# Designing a nanobody against a glyoxalase family protein

The target is a glyoxalase/bleomycin resistance/dioxygenase family protein from Mageeibacillus indolicus.

Target sequence: MNMKPIVLDAIVLDSPDVRLLTEFYARLLSWKIDFINDETCGRVSSPNGGCKILIQLNKIYERPIWPEQKQSQQQQAHLDFELQNQEEMKIAIQHALGCGATMAKEQFGYNKSKQAYSWVTLIDPVGHPFCFVIW

Starting nanobody, numbered sequentially rather than by an antibody scheme: QVQLVESGGGLVQPGRSLRLSCAASGYTSSFNYMAWYRQAPGKQRELVASIIVEDWIFYADSVKGRFTISRDNGKNTVYLQMNSLKPEDTAVYYCNVNGENYWGQGTQVTVSS

Here is the predicted structure of the unmutated complex.
């Protein structure tokens, strides 16, 4: 008996401030806020469906350091958001900064053979790295 | 530790020009975002112009065609050439790197007859 494919329902991110980060991703992605419960949990979802982003309160949160350094809090996962072309990526980066993201100090996504960025890394308001990507 | 020092502001008449400079120190590598923001009394700080990665440039609609942002990567310095100044450009001007919450004292620009 084979298992039916299981749906990936959501990615959960820790935050010291659930409202801040829930509102950030809603603005960043033009997604809706499904709920923010008692400052402990929030969720955003795309109008087009798919995997959701949940935000979970961590009262003892330590901001990750990226790129990784020994003996510091390291990120363990990050989100990639796909865009269609370089102009769209330029606009998205400026939008993300207006929402409260920062540019990562190191960028590894320049593709010399295409003379274009395949990805650019930003940092969300609580320190999670995320990328805009062009496949 | 990052330090940002803005300079080049002043009192000028409408239609004149100013050139702002910002020196950034405390970083060991080039910046992937350099920008000018401004804040008028009683207003929120707003983006004026930015350079993203090497050469993606944005301008606020209110300054397009009048202002030019540029940078000198060798000195981690960003400039704002402000031409055809208007009273509405009166504000304290701040530079920013990487969108981080580090701000200098800014430089006052006052455009008045």
């Amino acid at each position: 008996m084979n298992m039916k494919p299981i749906v990936l329902d959501a990615i959960v991110l820790d935050s010291p401030d659930v409202r801040l980060l829930t509102e950030f991703y809603a603005r960043l992605l033009s997604w809706k806020i499904d709920f923010i419960n008692d400052e402990t949990c929030g969720r955003v979802s795309s109008p087009n469906g798919g995997c959701k982003i949940l935000i979970q309160l961590n009262k003892i949160y330590e901001r990750p350091i990226w790129p990784e350094q020994k003996q510091s809090q390291q990120q363990q996962a990050h989100l990639d958001f796909e865009l269609q072309n370089q102009e769209e990526m330029k606009i998205a980066i400026q939008h993300a900064l207006g929402c409260g993201a920062t540019m990562a100090k190191e960028q590894f996504g320049y593709n010399k053979s295409k003379q274009a960025y395949s990805w650019v890394t930003l940092i969300d308001p609580v320190g999670h790295p995320f990328c805009f990507v062009i496949w | 530790q990052v330090q940002l020092v803005e300079s080049g502001g002043g009192l000028v008449q409408p239609g004149r020009s100013l050139r702002l400079s910002c020196a950034a120190s405390g970083y060991t590598s080039s910046f992937n975002y350099m920008a000018w923001y401004r804040q008028a009394p009683g207003k929120q700080r707003e983006l004026v112009a930015s350079i993203i990665v090497e050469d993606w440039i944005f301008y606020a609609d209110s300054v397009k065609g009048r202002f030019t942002i540029s940078r000198d990567n060798g000195k981690n310095t960003v400039y704002l050439q402000m031409n055809s100044l208007k009273p509405e450009d009166t504000a304290v001007y701040y530079c920013n790197v990487n969108g981080e919450n580090y701000w200098g004292q800014g430089t006052q620009v006052t455009v008045s007859s």

All structures and binding outcomes here are computed, and none has been measured.

## Trial 1

Problem: Binder S50 hydrogen-bonds to target Q94, binder W56 lies against target Q86, M89, K90, I93 and Y117, and binder E100 touches target T102. What do S50->Q, W56->E and E100->D do together?

Solution: The modelled interaction gets much weaker, with no reliable placement of the binder. Trading a broad aromatic surface for a charge is a plausible cause, though no mutation is isolated. The starting design remains the current lead.

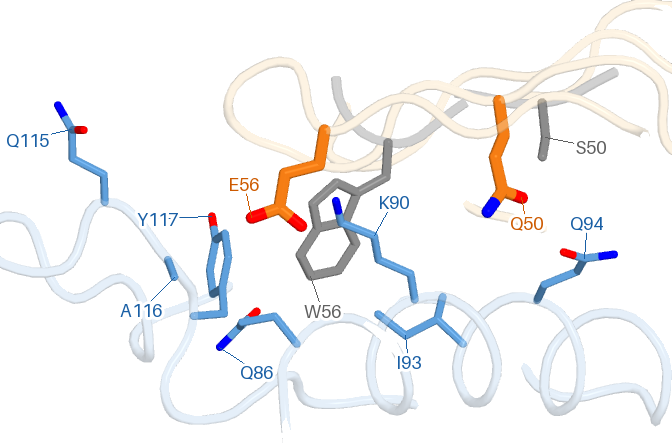
W56->E and S50->Q near target K90, I93, Q94 and Y117, with old side chains gray, new ones orange and target residues blue. Each close-up shows one of several predicted models, with close polar atoms joined by dashes; the text goes by what most predictions agree on, which may be fewer bonds.

## Trial 2

Problem: Binder S50, V53 and E100 contact target Q94, Y117 and T102, respectively. How does the design fare with S50->R, V53->I and E100->S?

Solution: The set is computed to be strongly unfavorable and is dropped. No dependable pose emerges. Arginine may be too long for the serine's place, but the other mutations could also be responsible.

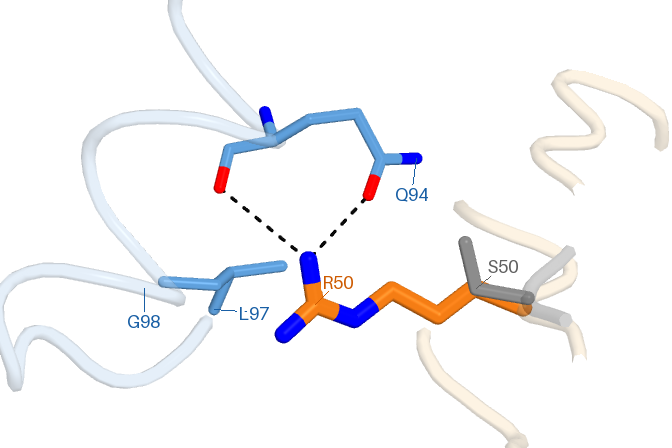
S50->R with target Q94, L97 and G98.

## Trial 3

Problem: Binder N98, in CDR3, rests against target M103, and their backbones share a hydrogen bond. What follows from N98->L?

Solution: Predicted binding falls sharply, so asparagine stays. The pose is too uncertain to explain why. Leucine could make the same backbone bond, so perhaps its branched, nonplanar tip fits poorly here.

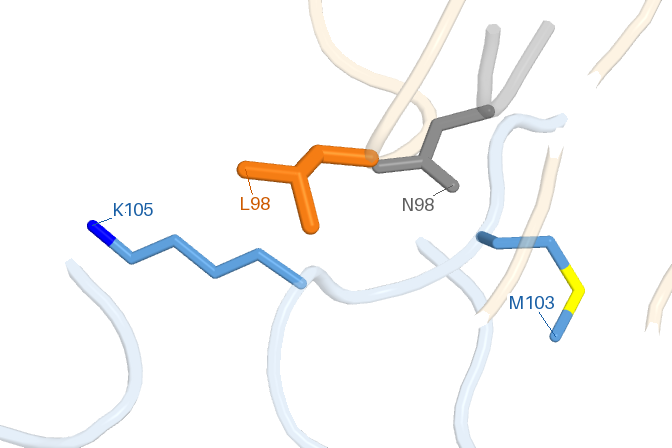
N98->L beside target M103 and K105.

## Trial 4

Problem: Binder V53, in CDR2, touches target Y117. What is the effect of V53->M?

Solution: The modelled interaction gets stronger, and this variant becomes the current lead. Methionine keeps target Y117 and also reaches target Q107 and V120. Its long, flexible side chain probably fills space that valine cannot. That seems to outweigh the loss of binder N32's hydrogen bond to target A104, and of the binder Y33 and L47 contacts with target Q94.

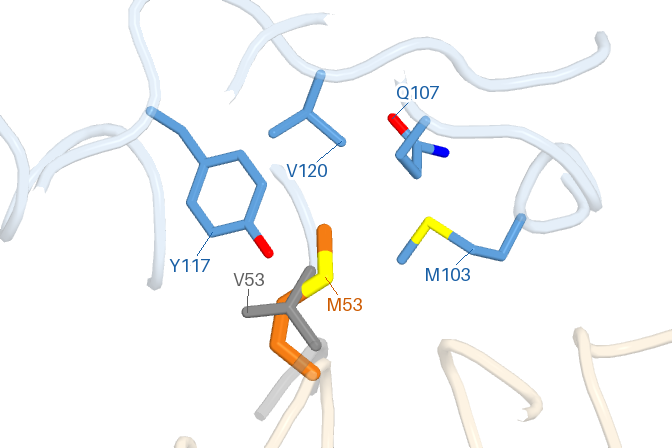
V53->M among target M103, Q107, Y117 and V120.

## Trial 5

Problem: In the current lead, binder Y27 of CDR1 leans on target K105. Does Y27->R make a difference?

Solution: Predicted binding is essentially unchanged, and the mutation is not kept. Arginine finds no lasting partner on the target, which suggests that the tyrosine contact contributes little.

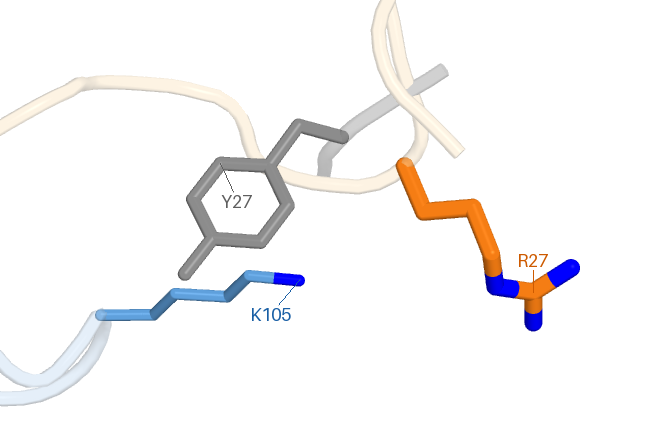
Y27->R with target K105.

## Trial 6

Problem: Binder Y27 touches target K105, binder Y33 sits against target L97, and binder G99 grazes target T102. What happens with Y27->D, Y33->D and G99->L?

Solution: Together they are computed to be highly unfavorable and are discarded. The binder has no settled position. Losing aromatic packing could be responsible, as could replacing a flexible glycine in CDR3.

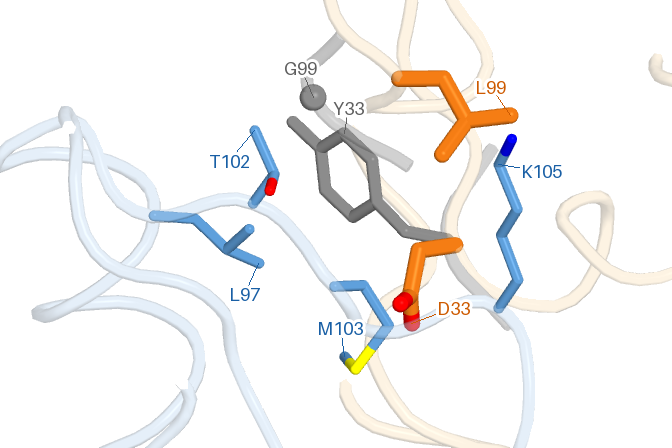
G99->L and Y33->D laid onto the earlier design's pose, with target L97, T102 and M103.

## Trial 7

Problem: Binder Y33, in CDR1, covers target L97 on a helix. What does Y33->D do alone?

Solution: The modelled interaction becomes far weaker, so tyrosine stays. There is no trustworthy pose, but a short, charged aspartate is probably a poor partner for leucine. This mutation could by itself account for trial 6, although that does not clear the other two.

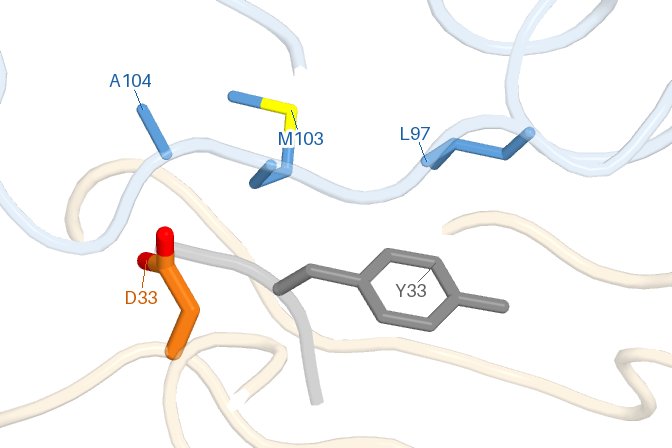
Y33->D near target L97, M103 and A104.

## Trial 8

Problem: Binder N32, in CDR1, contacts target M103 and hydrogen-bonds to the backbone of target K105. How does N32->S compare?

Solution: The computed outcome is about the same, and the current lead stands. Serine only brushes target M103, A104 and Q107. A small polar residue seems tolerable, though the contacts do not explain why the lost bond costs so little.

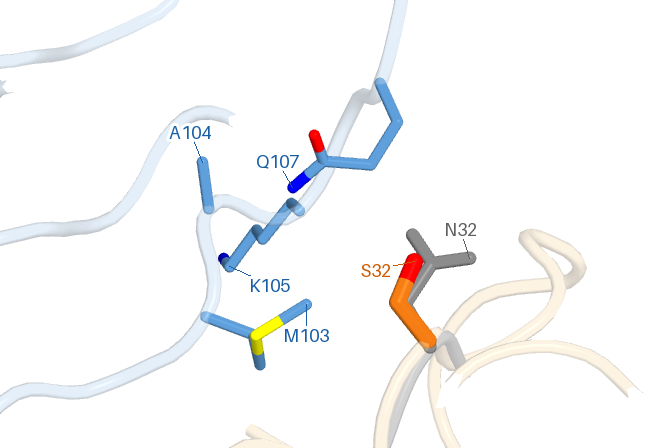
N32->S beside target M103, A104, K105 and Q107.

## Trial 9

Problem: Binder I52, in CDR2, nestles against I93, Q94 and L97 of the target helix. What comes of I52->W?

Solution: This mutation is computed to be very unfavorable and is set aside. Tryptophan leaves the helix for target M103, Q107, Y117 and V120. Binder M53 loses target Q107 and Y117, and binder Y27 loses target K105. The large ring appears to compete for space that methionine already fills.

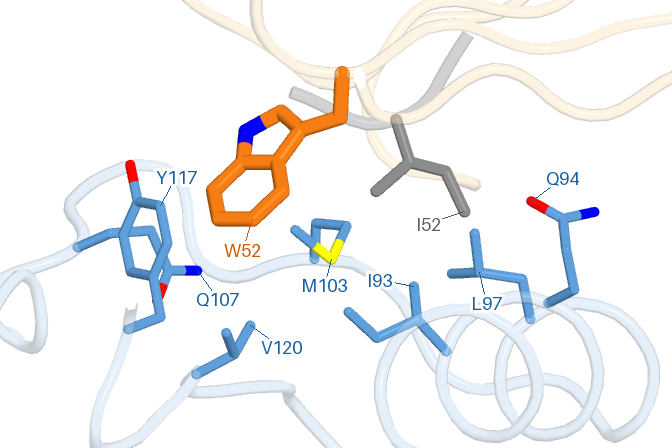
I52->W with target I93, Q94, L97, M103, Q107 and Y117.

## Trial 10

Problem: Binder I57 has no stable target contact, binder F58 touches target K90 and Q94, and binder N98 meets target M103 through packing and a backbone bond. What do I57->T, F58->Y and N98->W produce?

Solution: The modelled interaction strengthens, and all three enter the current lead. Binder W98 keeps both interactions with target M103 and adds target K105. Binder T57 skims target K90, while binder Y58 retains only target Q94. Binder Y27 and N32 gain hydrogen bonds to the backbones of target K105 and A104, respectively. A flat indole against the methionine and lysine chains may explain the gain, but its share cannot be separated.

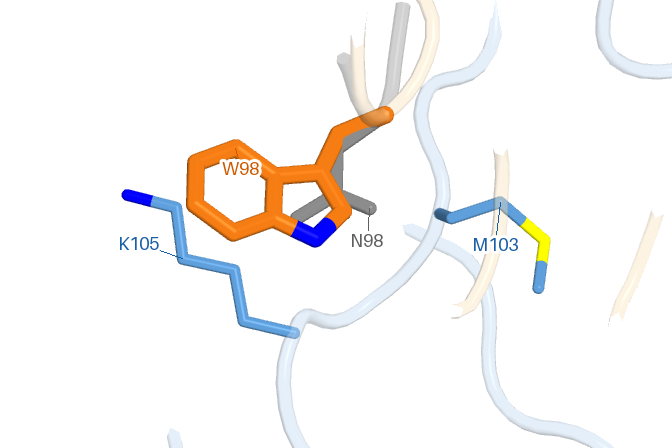
N98->W beside target M103 and K105.

## Trial 11

Problem: Binder S30 has no persistent partner, binder I52 touches target I93 and Q94, and binder W56 spans target M89, K90, I93 and Y117. What results from S30->T, I52->L and W56->Y?

Solution: Predicted binding weakens, and none is kept. Binder T30 remains unengaged, and binder L52 shifts to target Y117. Binder Y56 hydrogen-bonds to target Q86 and retains target K90 and Y117. Neither CDR2 replacement covers target I93, a likely cost, although contacts also rearrange elsewhere.

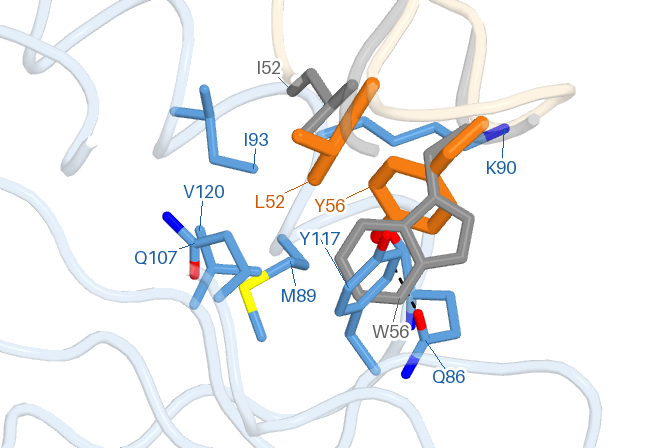
W56->Y and I52->L near target Q86, M89, I93 and Y117, with the old binder laid onto the new pose.

## Trial 12

Problem: Binder I52 and W56 share target I93, while binder N101 in CDR3 makes no consistent contact. How do I52->L, W56->Y and N101->D fare?

Solution: The modelled interaction is far weaker, with no credible pose, and the current lead holds. The drop exceeds that in trial 11, so the added negative charge may hurt, but S30->T is also absent here.

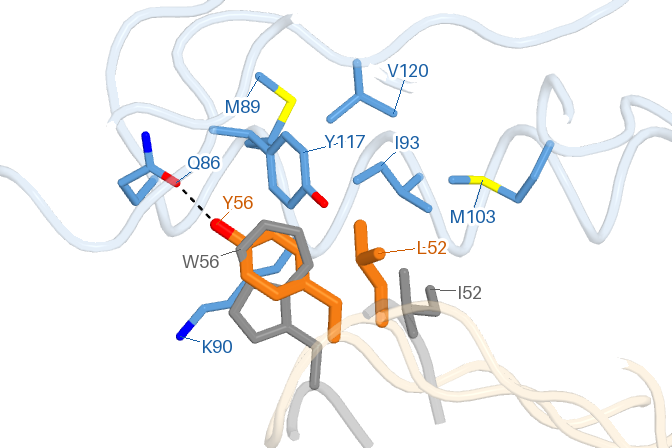
W56->Y and I52->L with target M89, K90, I93 and Y117.

## Trial 13

Problem: Binder N32 touches target M103 and bonds to the backbones of target A104 and K105. Binder E54 has no regular partner, and binder W98 lies on target M103 and K105. What do N32->F, E54->Q and W98->Y do?

Solution: They are computed to be strongly unfavorable and are not carried forward. The binder's placement is uncertain. Phenylalanine cannot form asparagine's side-chain hydrogen bonds, and tyrosine offers less surface than tryptophan; either might contribute.

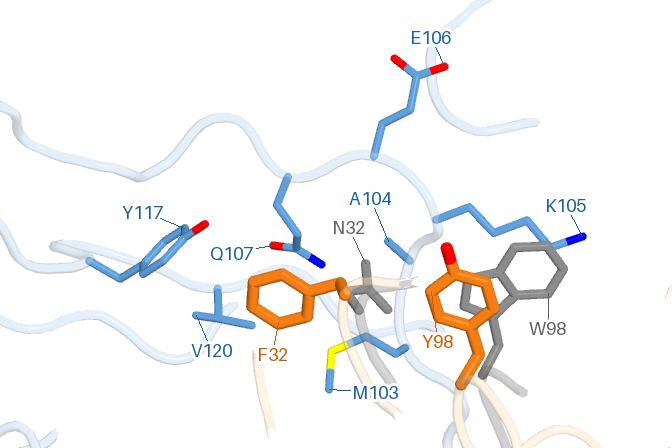
N32->F and W98->Y along target M103, A104, K105 and Q107.

## Trial 14

Problem: Binder Y27 touches target K105 and bonds to its backbone, and binder I52 meets target I93 and Q94. Binder E100 contacts target T102 and forms a salt bridge with target K105. What follows from Y27->H, I52->K and E100->L?

Solution: Modelled binding drops steeply, leaving no convincing pose, and the set is rejected. Possible causes include placing a charge beside hydrophobic target I93 and removing the salt bridge.

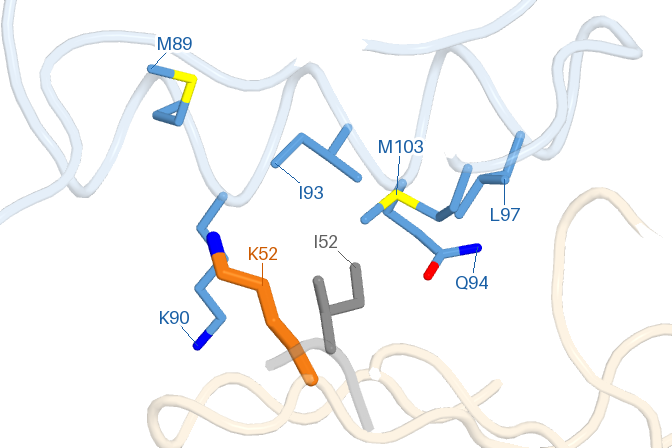
I52->K laid onto the earlier design's pose, near target I93, Q94 and L97.

## Trial 15

Problem: Binder W56 covers target M89, K90, I93 and Y117. What does W56->Y do by itself?

Solution: The modelled interaction gets weaker, so tryptophan stays. Tyrosine hydrogen-bonds to the side chain and backbone of target Q86 but gives up target M89 and I93. Among other shifts, binder I52 also loses target I93. The new polar bonds apparently do not repay the lost hydrophobic packing.

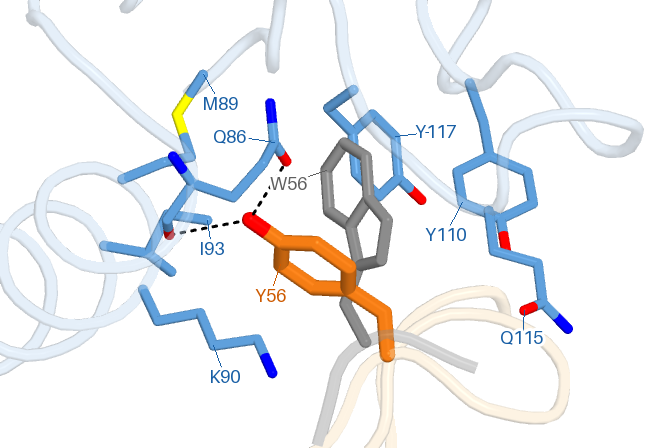
W56->Y near target Q86, M89, K90 and I93, with the old binder laid onto the new pose.

## Trial 16

Problem: Binder Y27 rests on target K105 and hydrogen-bonds to its backbone. How does Y27->W compare?

Solution: The mutation is computed to be roughly neutral and is not adopted. Tryptophan keeps the packing without the hydrogen bond, suggesting that this bond matters little.

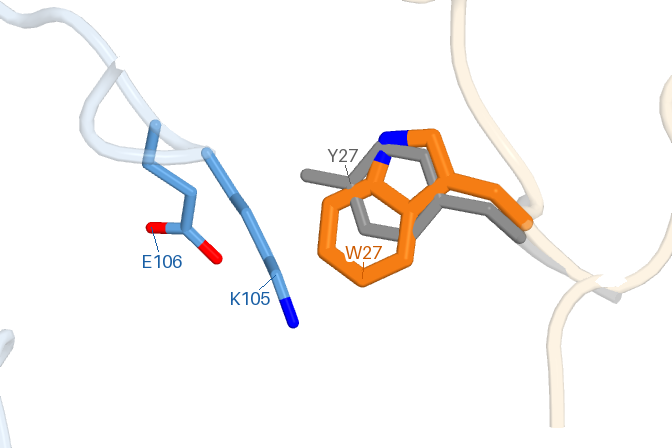
Y27->W beside target K105 and E106.

## Trial 17

Problem: Binder S29 has no lasting contact, binder N32 engages target M103, A104 and K105, and binder W98 covers target M103 and K105. What happens with S29->G, N32->L and W98->G?

Solution: Predicted binding is much weaker, and the current lead stays. Binder G29 remains unengaged, binder L32 touches target M103 and Q107 without hydrogen bonds, and binder G98 keeps only its backbone bond. Binder M53 and W56 lose contacts too. Removing both the indole and the amide probably loosens the hold on this target loop.

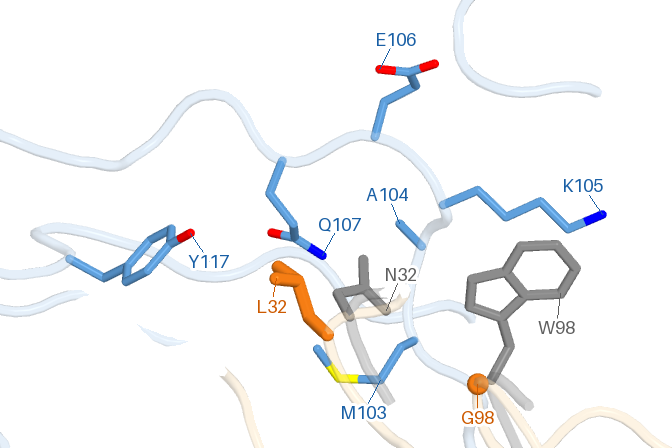
N32->L and W98->G with target M103, A104, K105 and Q107.

## Trial 18

Problem: Binder Y58, in CDR2, touches only target Q94. What is the effect of Y58->L?

Solution: The mutation is computed to be favorable and joins the current lead. Leucine contacts target K90, I91 and Q94. Binder Y33 and framework residue Y37 gain hydrogen bonds to target Q94. The smaller, nonpolar side chain may let the helix settle more snugly against the binder.

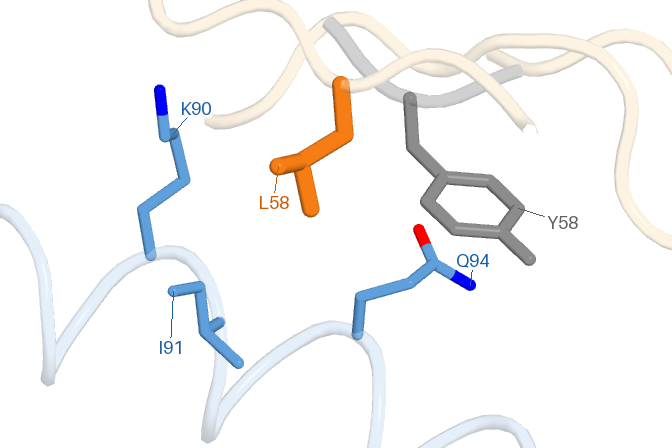
Y58->L against target K90, I91 and Q94.

## What this target wants from a binder

The best design carries V53->M, I57->T, F58->L and N98->W. Its modelled interaction is far stronger than the starting design's, and its interface is predicted with confidence.

Final sequence: QVQLVESGGGLVQPGRSLRLSCAASGYTSSFNYMAWYRQAPGKQRELVASIIMEDWTLYADSVKGRFTISRDNGKNTVYLQMNSLKPEDTAVYYCNVWGENYWGQGTQVTVSS

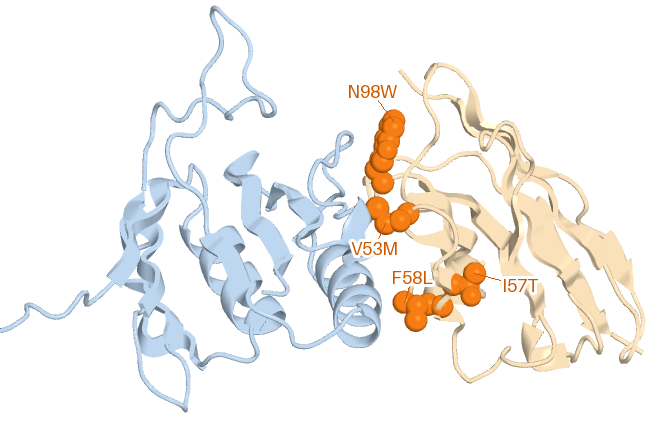
The final complex, with the target pale blue, the binder pale orange and side chains that differ from the start as orange spheres.

Along the target helix, the predictions favor hydrophobic side chains of well-matched size: binder W56 over target M89 and I93, a compact binder I52 beside it, and leucine rather than tyrosine at binder position 58. Target Q94 takes hydrogen bonds from binder Y33, Y37 and S50, and the first of these also covers target L97.

Around the target loop from T102 to Q107, they favor a long, flexible binder M53, which also reaches target Y117 and V120. The best model adds a broad aromatic at binder position 98, a small polar residue at 32 and a salt bridge from binder E100 to target K105, though the aromatic and the salt bridge are never tested alone. Binder position 27 tolerates arginine or tryptophan.

The predictions argue against aspartate at binder position 33, tryptophan at 52, tyrosine at 56 and leucine at 98. Longer side chains at 50 and bulky nonpolar ones at 32 also look risky, although that evidence comes only from combined mutations.